Designing a minibinder against the flagellar basal body rod protein FlgB

Target, FlgB from the Bacteroidota/Chlorobiota group: MKLIDSDHSLLLGKAMDAMSLRQRITAANVANADTPGYRRHQVDFEEELRRVQESGNTRALRDVNASITETNEEVVLENELMEMADTQIRVHLLTRSLRHHFDMLRIGITGNNR

Starting binder: LVESFLEFLDILKDLGGIDVETLKSMFIDVHSELISLVKSILSKKGGNDPKIKKMMENLLKPYKALGSPVKKFLKKREKDDDD

Predicted structure:
Amino acid sequence: MKLIDSDHSLLLGKAMDAMSLRQRITAANVANADTPGYRRHQVDFEEELRRVQESGNTRALRDVNASITETNEEVVLENELMEMADTQIRVHLLTRSLRHHFDMLRIGITGNNR
Amino acid sequence: LVESFLEFLDILKDLGGIDVETLKSMFIDVHSELISLVKSILSKKGGNDPKIKKMMENLLKPYKALGSPVKKFLKKREKDDDD
């Protein structure tokens, strides 16, 4: 990892918040799998990131935030469990990425107060 | 799962400023940890409920299948970074 800039830190923070939100939303879907009339909610995040990546305009990253969408879909427990597993591996990658960035930040300010 | 995950890795590299070598190391650790955890659960408690065992295997199957495609993807990106 190269020296941290504010856009890279911003991405990782937003991604971690989005994954934390997705963990909570997926858990809520699971808890309501048997609730009549409940429609599953999803967290939309990666599609907006892909749009920023394709545009090449990294300033647009500042406007990307995770959002919750109530879908027209019923909860299918197997799909929610797959979503939880996918979110878990992404959280693990993000956690390690954040630790890497903190290490690089700490090295960049060696001799300073954290 | 695989295609979406590869896009996520590409986003981490591109927008997150994380080099390919670091991503490769991180994925290897995470992939190994998840597989090792599931193997441990199945080895120590896996005979007590076949339905739970099958559910766990179904959840892990996509992650077992991720290893080779992710390593190939990152290897291609590593060449792009170096060249």

The structures and outcomes described here are computed predictions, plausible but never checked by measurement.

1. The starting binder has no reliable placement on the target, so its Val30 in helix 2 and Asn58 in helix 3 have no known partners. What does p.Val30Asp/p.Asn58Phe do? The candidate ranks worse, and the start remains the baseline. Its placement is still uncertain, so contacts cannot explain the drop, and neither mutation can be blamed alone.

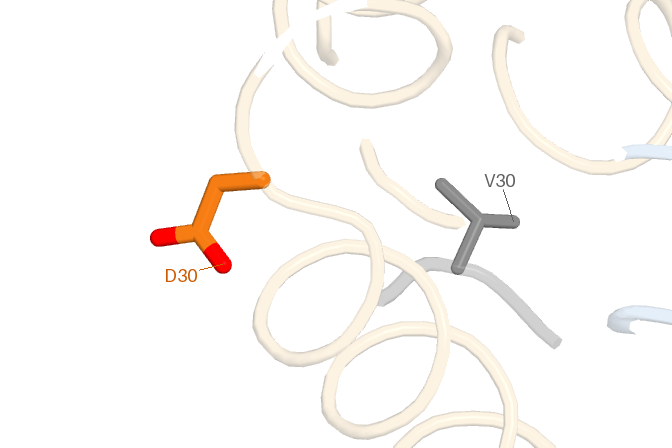
The p.Val30Asp site, with the old binder laid onto the new pose, the old side chain gray and the new one orange; target residues would be blue, but none is close enough to draw. Throughout, dashed lines are the polar contacts of just the one model drawn; the text counts only contacts that most of the models share.

2. Binder Leu34, in helix 2, likewise has no identifiable partner. How does p.Leu34Lys fare? It ranks better and becomes the baseline. The binder now has a credible pose, with Lys34 resting against target His92. A flexible chain with a charged tip may suit a partly exposed site better than leucine does.

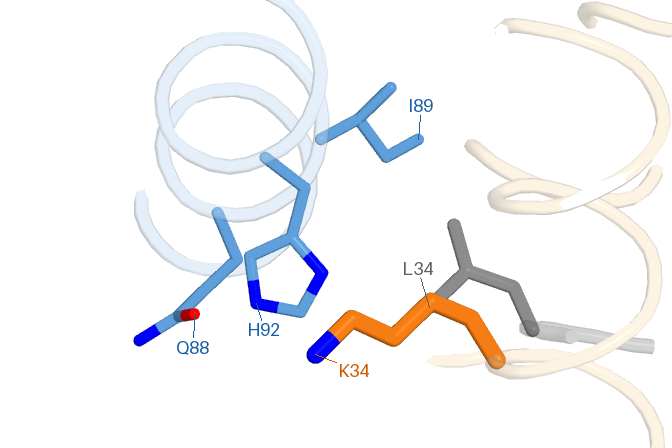
The p.Leu34Lys site with target Gln88, Ile89 and His92.

3. In helix 3, binder Leu59 lies against target Leu81. Does p.Leu59Met change anything? The ranking is about level, so leucine stays. Met59 only grazes target Ala85, while binder Lys61 gains a salt bridge to target Glu78. The loss and gain may offset each other.

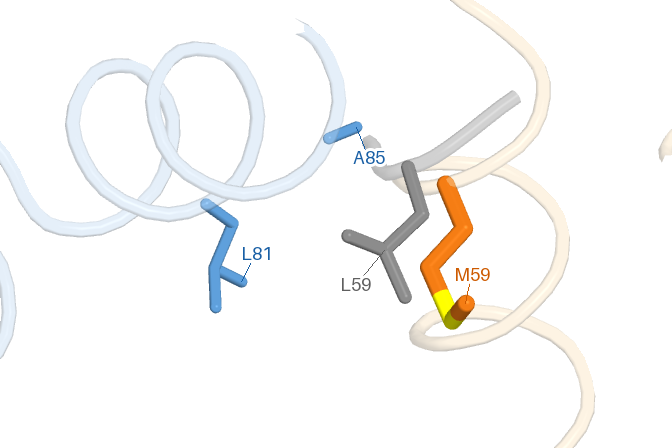
The p.Leu59Met site with target Leu81 and Ala85.

4. Binder Glu33, in helix 2, forms a salt bridge with target Arg96. What follows from p.Glu33Trp? This candidate ranks worse and is dropped. The pose becomes uncertain, plausibly because a bulky, neutral ring cannot replace the charge pairing with arginine.

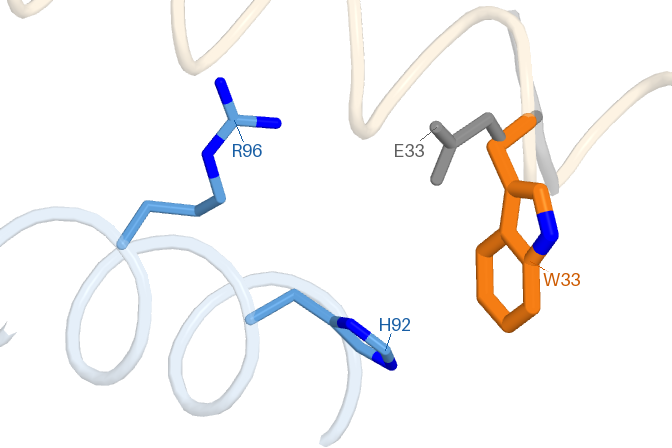
The p.Glu33Trp site with target His92 and Arg96.

5. On the same helix, binder Met26 nestles against target Arg96, Ser97 and His100. What is the effect of p.Met26Gln? It ranks far worse, and methionine is retained. No dependable pose remains. Glutamine is similar in length, so the likely problem is its polar amide, which is costly to bury without hydrogen-bond partners.

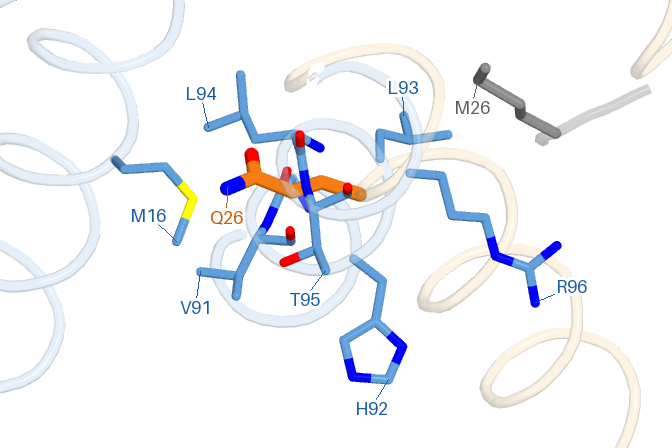
The p.Met26Gln candidate laid onto the earlier pose, with target Met16 and Arg90 through Arg96.

6. Binder Ile11, in helix 1, touches target Leu49 and Arg50. How does its isomer do, in p.Ile11Leu? The candidate ranks far worse and is discarded. The binder again loses its defined placement. Altered branching might upset the fit in this baseline, but no trustworthy contacts are left to show it.

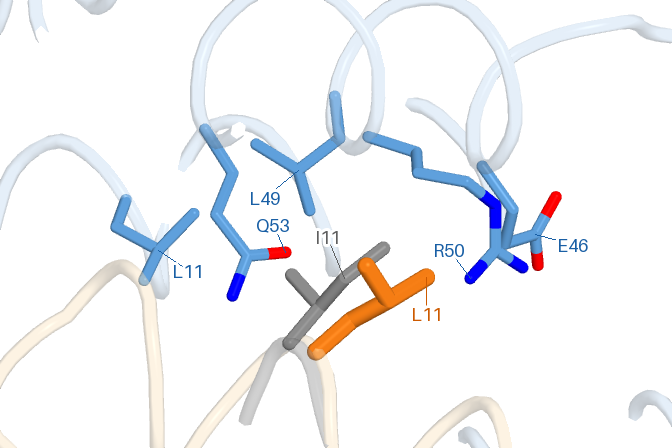
The p.Ile11Leu site with target Leu11, Glu46, Leu49, Arg50 and Gln53.

7. Binder Pro62, within helix 3, contacts target Met82 and Ala85. What comes of p.Pro62Lys? It ranks better and is carried forward. Lys62 keeps the Met82 contact, and helix 1 shifts its grip. Binder Phe8 and Leu12 reach target Leu93, and Glu7 replaces Ile11 against target Arg50, while binder Asp10 and Asp14 lose their hydrogen bonds to target Gln53. Proline disrupts helical hydrogen bonding, so removing it may let the bundle settle more favorably.

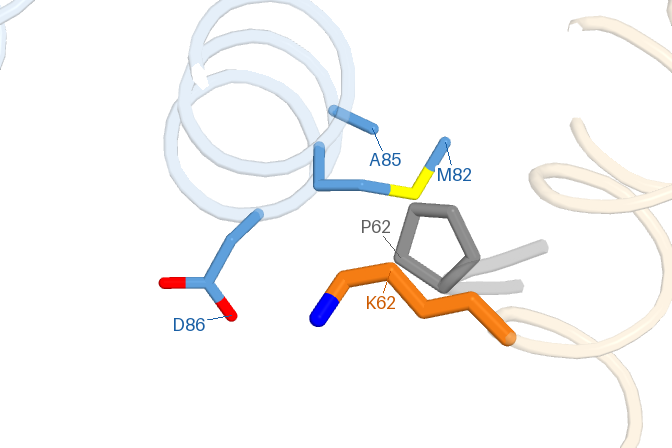
The p.Pro62Lys site with target Met82, Ala85 and Asp86.

8. Binder Ile11 now sits against target Glu46 and Leu49. What does p.Ile11Leu do in this setting? It ranks about the same, leaving the baseline unchanged. Leucine keeps both partners and adds target Arg50. Binder Asp14 regains its hydrogen bond to target Gln53, but binder Glu7 and Leu15 lose contact with target Arg50 and Gln53, respectively. The cost of this mutation seems to depend on the rest of the binder.

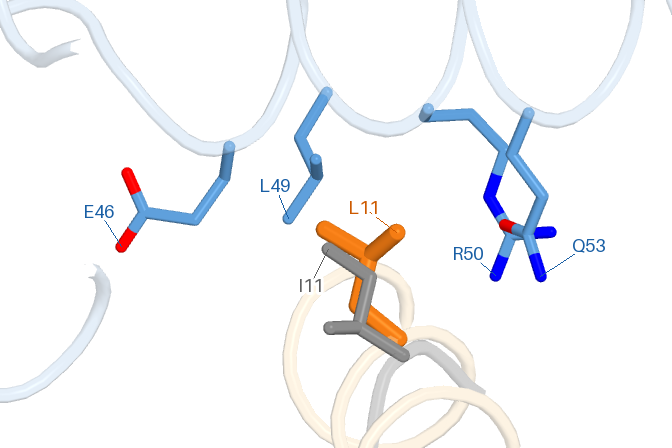
The p.Ile11Leu site with target Glu46, Leu49, Arg50 and Gln53.

9. Binder Asp10, in helix 1, has no lasting contact with the target. Where does p.Asp10Ser land? It ranks better, giving a new baseline. Ser10 hydrogen-bonds to target Gln53, with the backbone also taking part, and binder Asp14 bonds to Gln53 too. Binder Ile11 leaves target Glu46, and binder Leu12 leaves target Leu93 and Leu94. A small, neutral hydroxyl group probably lets this end of the helix approach the glutamine's amide.

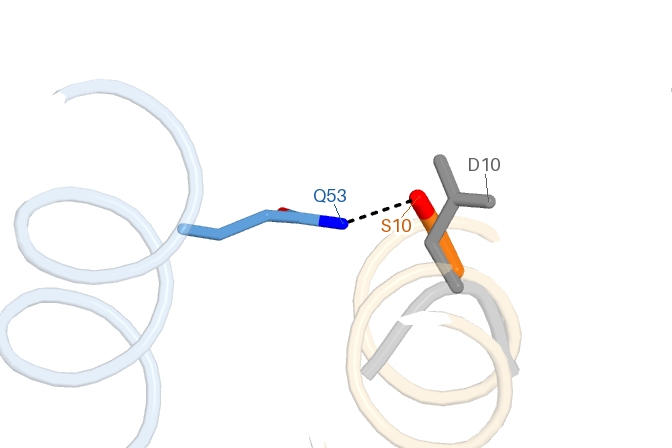
The p.Asp10Ser site with target Gln53.

10. Binder Thr22, early in helix 2, leans on target His100. What happens with p.Thr22Ile? The result ranks worse, so threonine stays. Ile22 still meets His100, but target His101 loses both its backbone hydrogen bond with binder Gly16 and its contact with binder Ile18. The larger side chain may nudge the neighboring loop away.

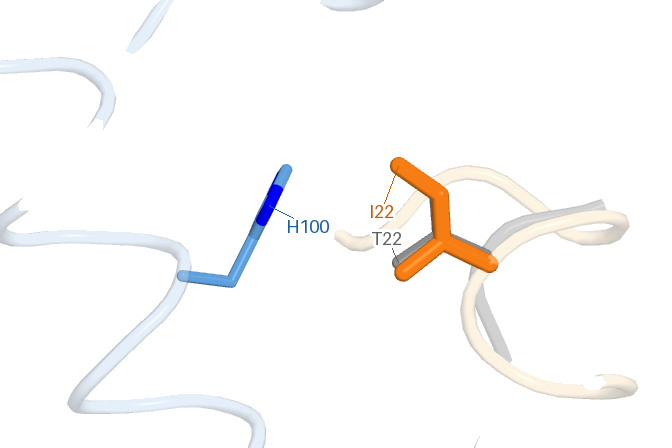
The p.Thr22Ile site with target His100.

11. Leu1, at the binder's tip, has no steady partner, and its Tyr63 in helix 3 touches target Ala85. How does p.Leu1Ser/p.Tyr63Leu compare? The pair ranks better, and both mutations are kept. Ser1 only brushes target Asp86 and Arg90, while Leu63 settles against target Met82. Binder Asn58 gains target Glu78 and Ile11 regains target Glu46, although binder Phe5 slips off target Leu93 and Met26 off target Ser97 and His100. Leucine may fit the methionine well, and serine may suit an exposed terminus, but their contributions cannot be separated.

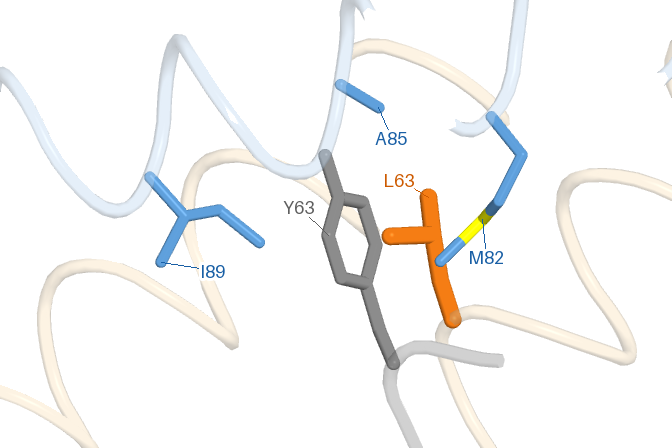
The p.Tyr63Leu site with target Met82, Ala85 and Ile89.

12. With binder Ile11 again touching target Glu46 and Leu49, what does p.Ile11Ala do? The candidate ranks better and takes over as the baseline. Ala11 keeps only the Leu49 contact, so added contacts do not explain the gain. Since leucine never helped here either, the site may need little bulk, and alanine also favors a helix.

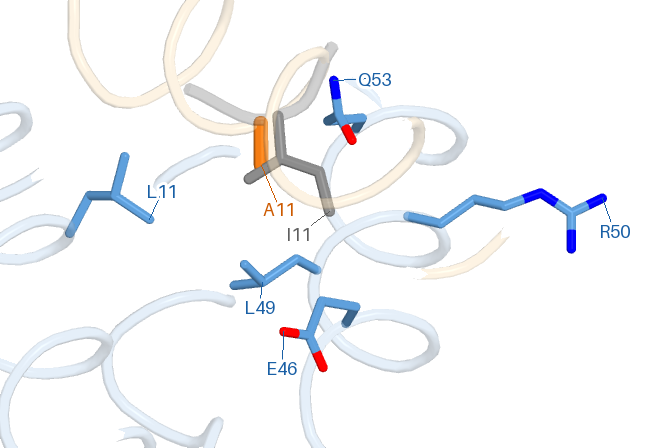
The p.Ile11Ala site with target Leu11, Glu46, Leu49, Arg50 and Gln53.

13. Binder Val30 is surrounded by target Ile89, His92, Leu93 and Arg96. What is the result of p.Val30Glu? The ranking hardly moves, and valine remains. Glu30 hydrogen-bonds to His92 and forms a salt bridge with Arg96, but gives up Ile89 and Leu93, while binder Glu33 loses its own bridge to Arg96. The new polar bonds seem merely to replace what is lost.

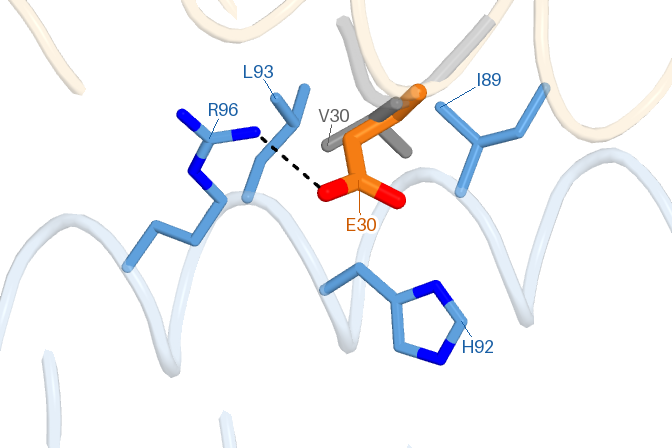
The p.Val30Glu site with target Ile89, His92, Leu93 and Arg96.

14. Binder Thr22 still rests on target His100. How does p.Thr22Ile fare against the present baseline? It ranks roughly level and is not adopted. Ile22 keeps His100, and this time the loop holds on to target His101, though binder Met26 loses target Leu93. The extra hydrophobic bulk appears to offer nothing in either setting.

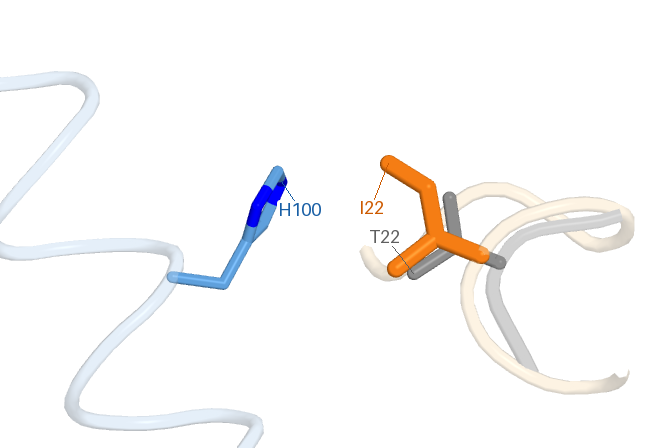
The p.Thr22Ile site with target His100.

15. Binder Met26 contacts target Leu93 and Arg96, and binder Asp29 forms a salt bridge with that arginine. What does p.Met26Trp/p.Asp29Glu bring? It ranks worse, and neither mutation is kept. Trp26 lies against target Arg96, Ser97 and His100 but leaves Leu93, while Glu29 preserves the bridge. Binder Thr22 loses His100, and binder Glu33 loses its bridge to Arg96. The larger side chains may crowd out their neighbors, though either could be responsible.

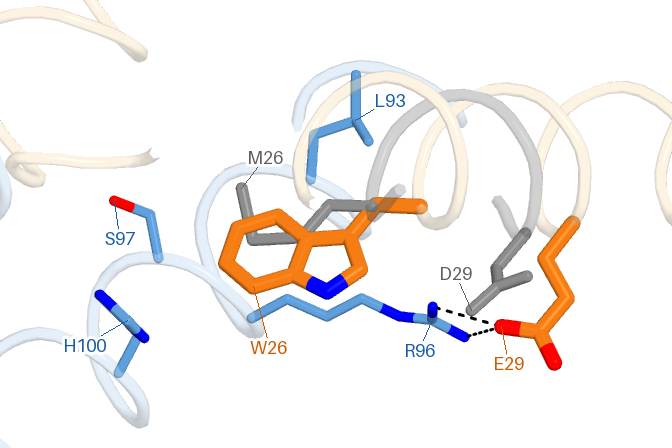
The p.Met26Trp/p.Asp29Glu sites with target Leu93, Arg96, Ser97 and His100.

16. In helix 1, binder Phe5 sits against target Ile89, Arg90 and Leu93. What does a different ring do, in p.Phe5His? The candidate ranks far worse, so phenylalanine stays. His5 hydrogen-bonds to target Asp86 and Arg90 but loses Leu93. Binder Leu15 shifts from target Val52 to His8 and Leu49, and the backbone bonds from binder Ser10 to target Gln53 and binder Gly16 to target His101 disappear. The polar ring probably trades a hydrophobic anchor for bonds that pull the helix out of place.

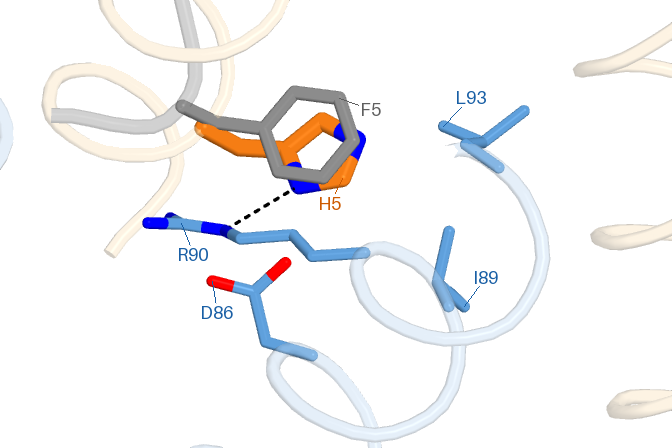
The p.Phe5His site with target Asp86, Ile89, Arg90 and Leu93.

The best design is candidate 12, which carries p.Leu1Ser/p.Asp10Ser/p.Ile11Ala/p.Leu34Lys/p.Pro62Lys/p.Tyr63Leu. It ranks far better than the start, and its interface is predicted with confidence.

Final binder: SVESFLEFLSALKDLGGIDVETLKSMFIDVHSEKISLVKSILSKKGGNDPKIKKMMENLLKKLKALGSPVKKFLKKREKDDDD

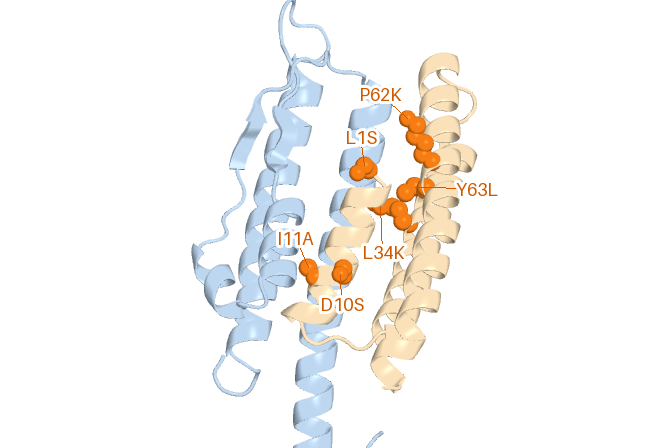
The final complex, with the target pale blue, the binder pale orange and the side chains that differ from the start as orange spheres.

The predictions favor a hydrophobic center on target Ile89, Leu93 and Leu94, covered by binder Phe5, Phe8, Met26 and Val30. Positions 5 and 26 appear to need nonpolar side chains, whereas position 30 also tolerates glutamate. Helix 3 extends this surface, with binder Met55 on target Leu77 and Leu81, and Leu59, Lys62 and Leu63 around target Met82.

Around that center, the predictions favor matched polar partners. Acidic binder residues at 29 and 33 pair with target Arg96, and binder Lys34 and Lys62 hydrogen-bond to target Gln88 and Asn79, respectively. Small side chains do best at binder positions 10 and 11, with serine joining Asp14 at target Gln53 and alanine facing target Leu49. The binder's Gly16 and Ile18 hold target His101, and Thr22 suffices beside target His100.

The changes to avoid, on these predictions, are polar replacements for Phe5 or Met26, a bulky neutral ring in place of Glu33, proline at 62, extra bulk at 11 or 22, and enlarging 26 and 29 together.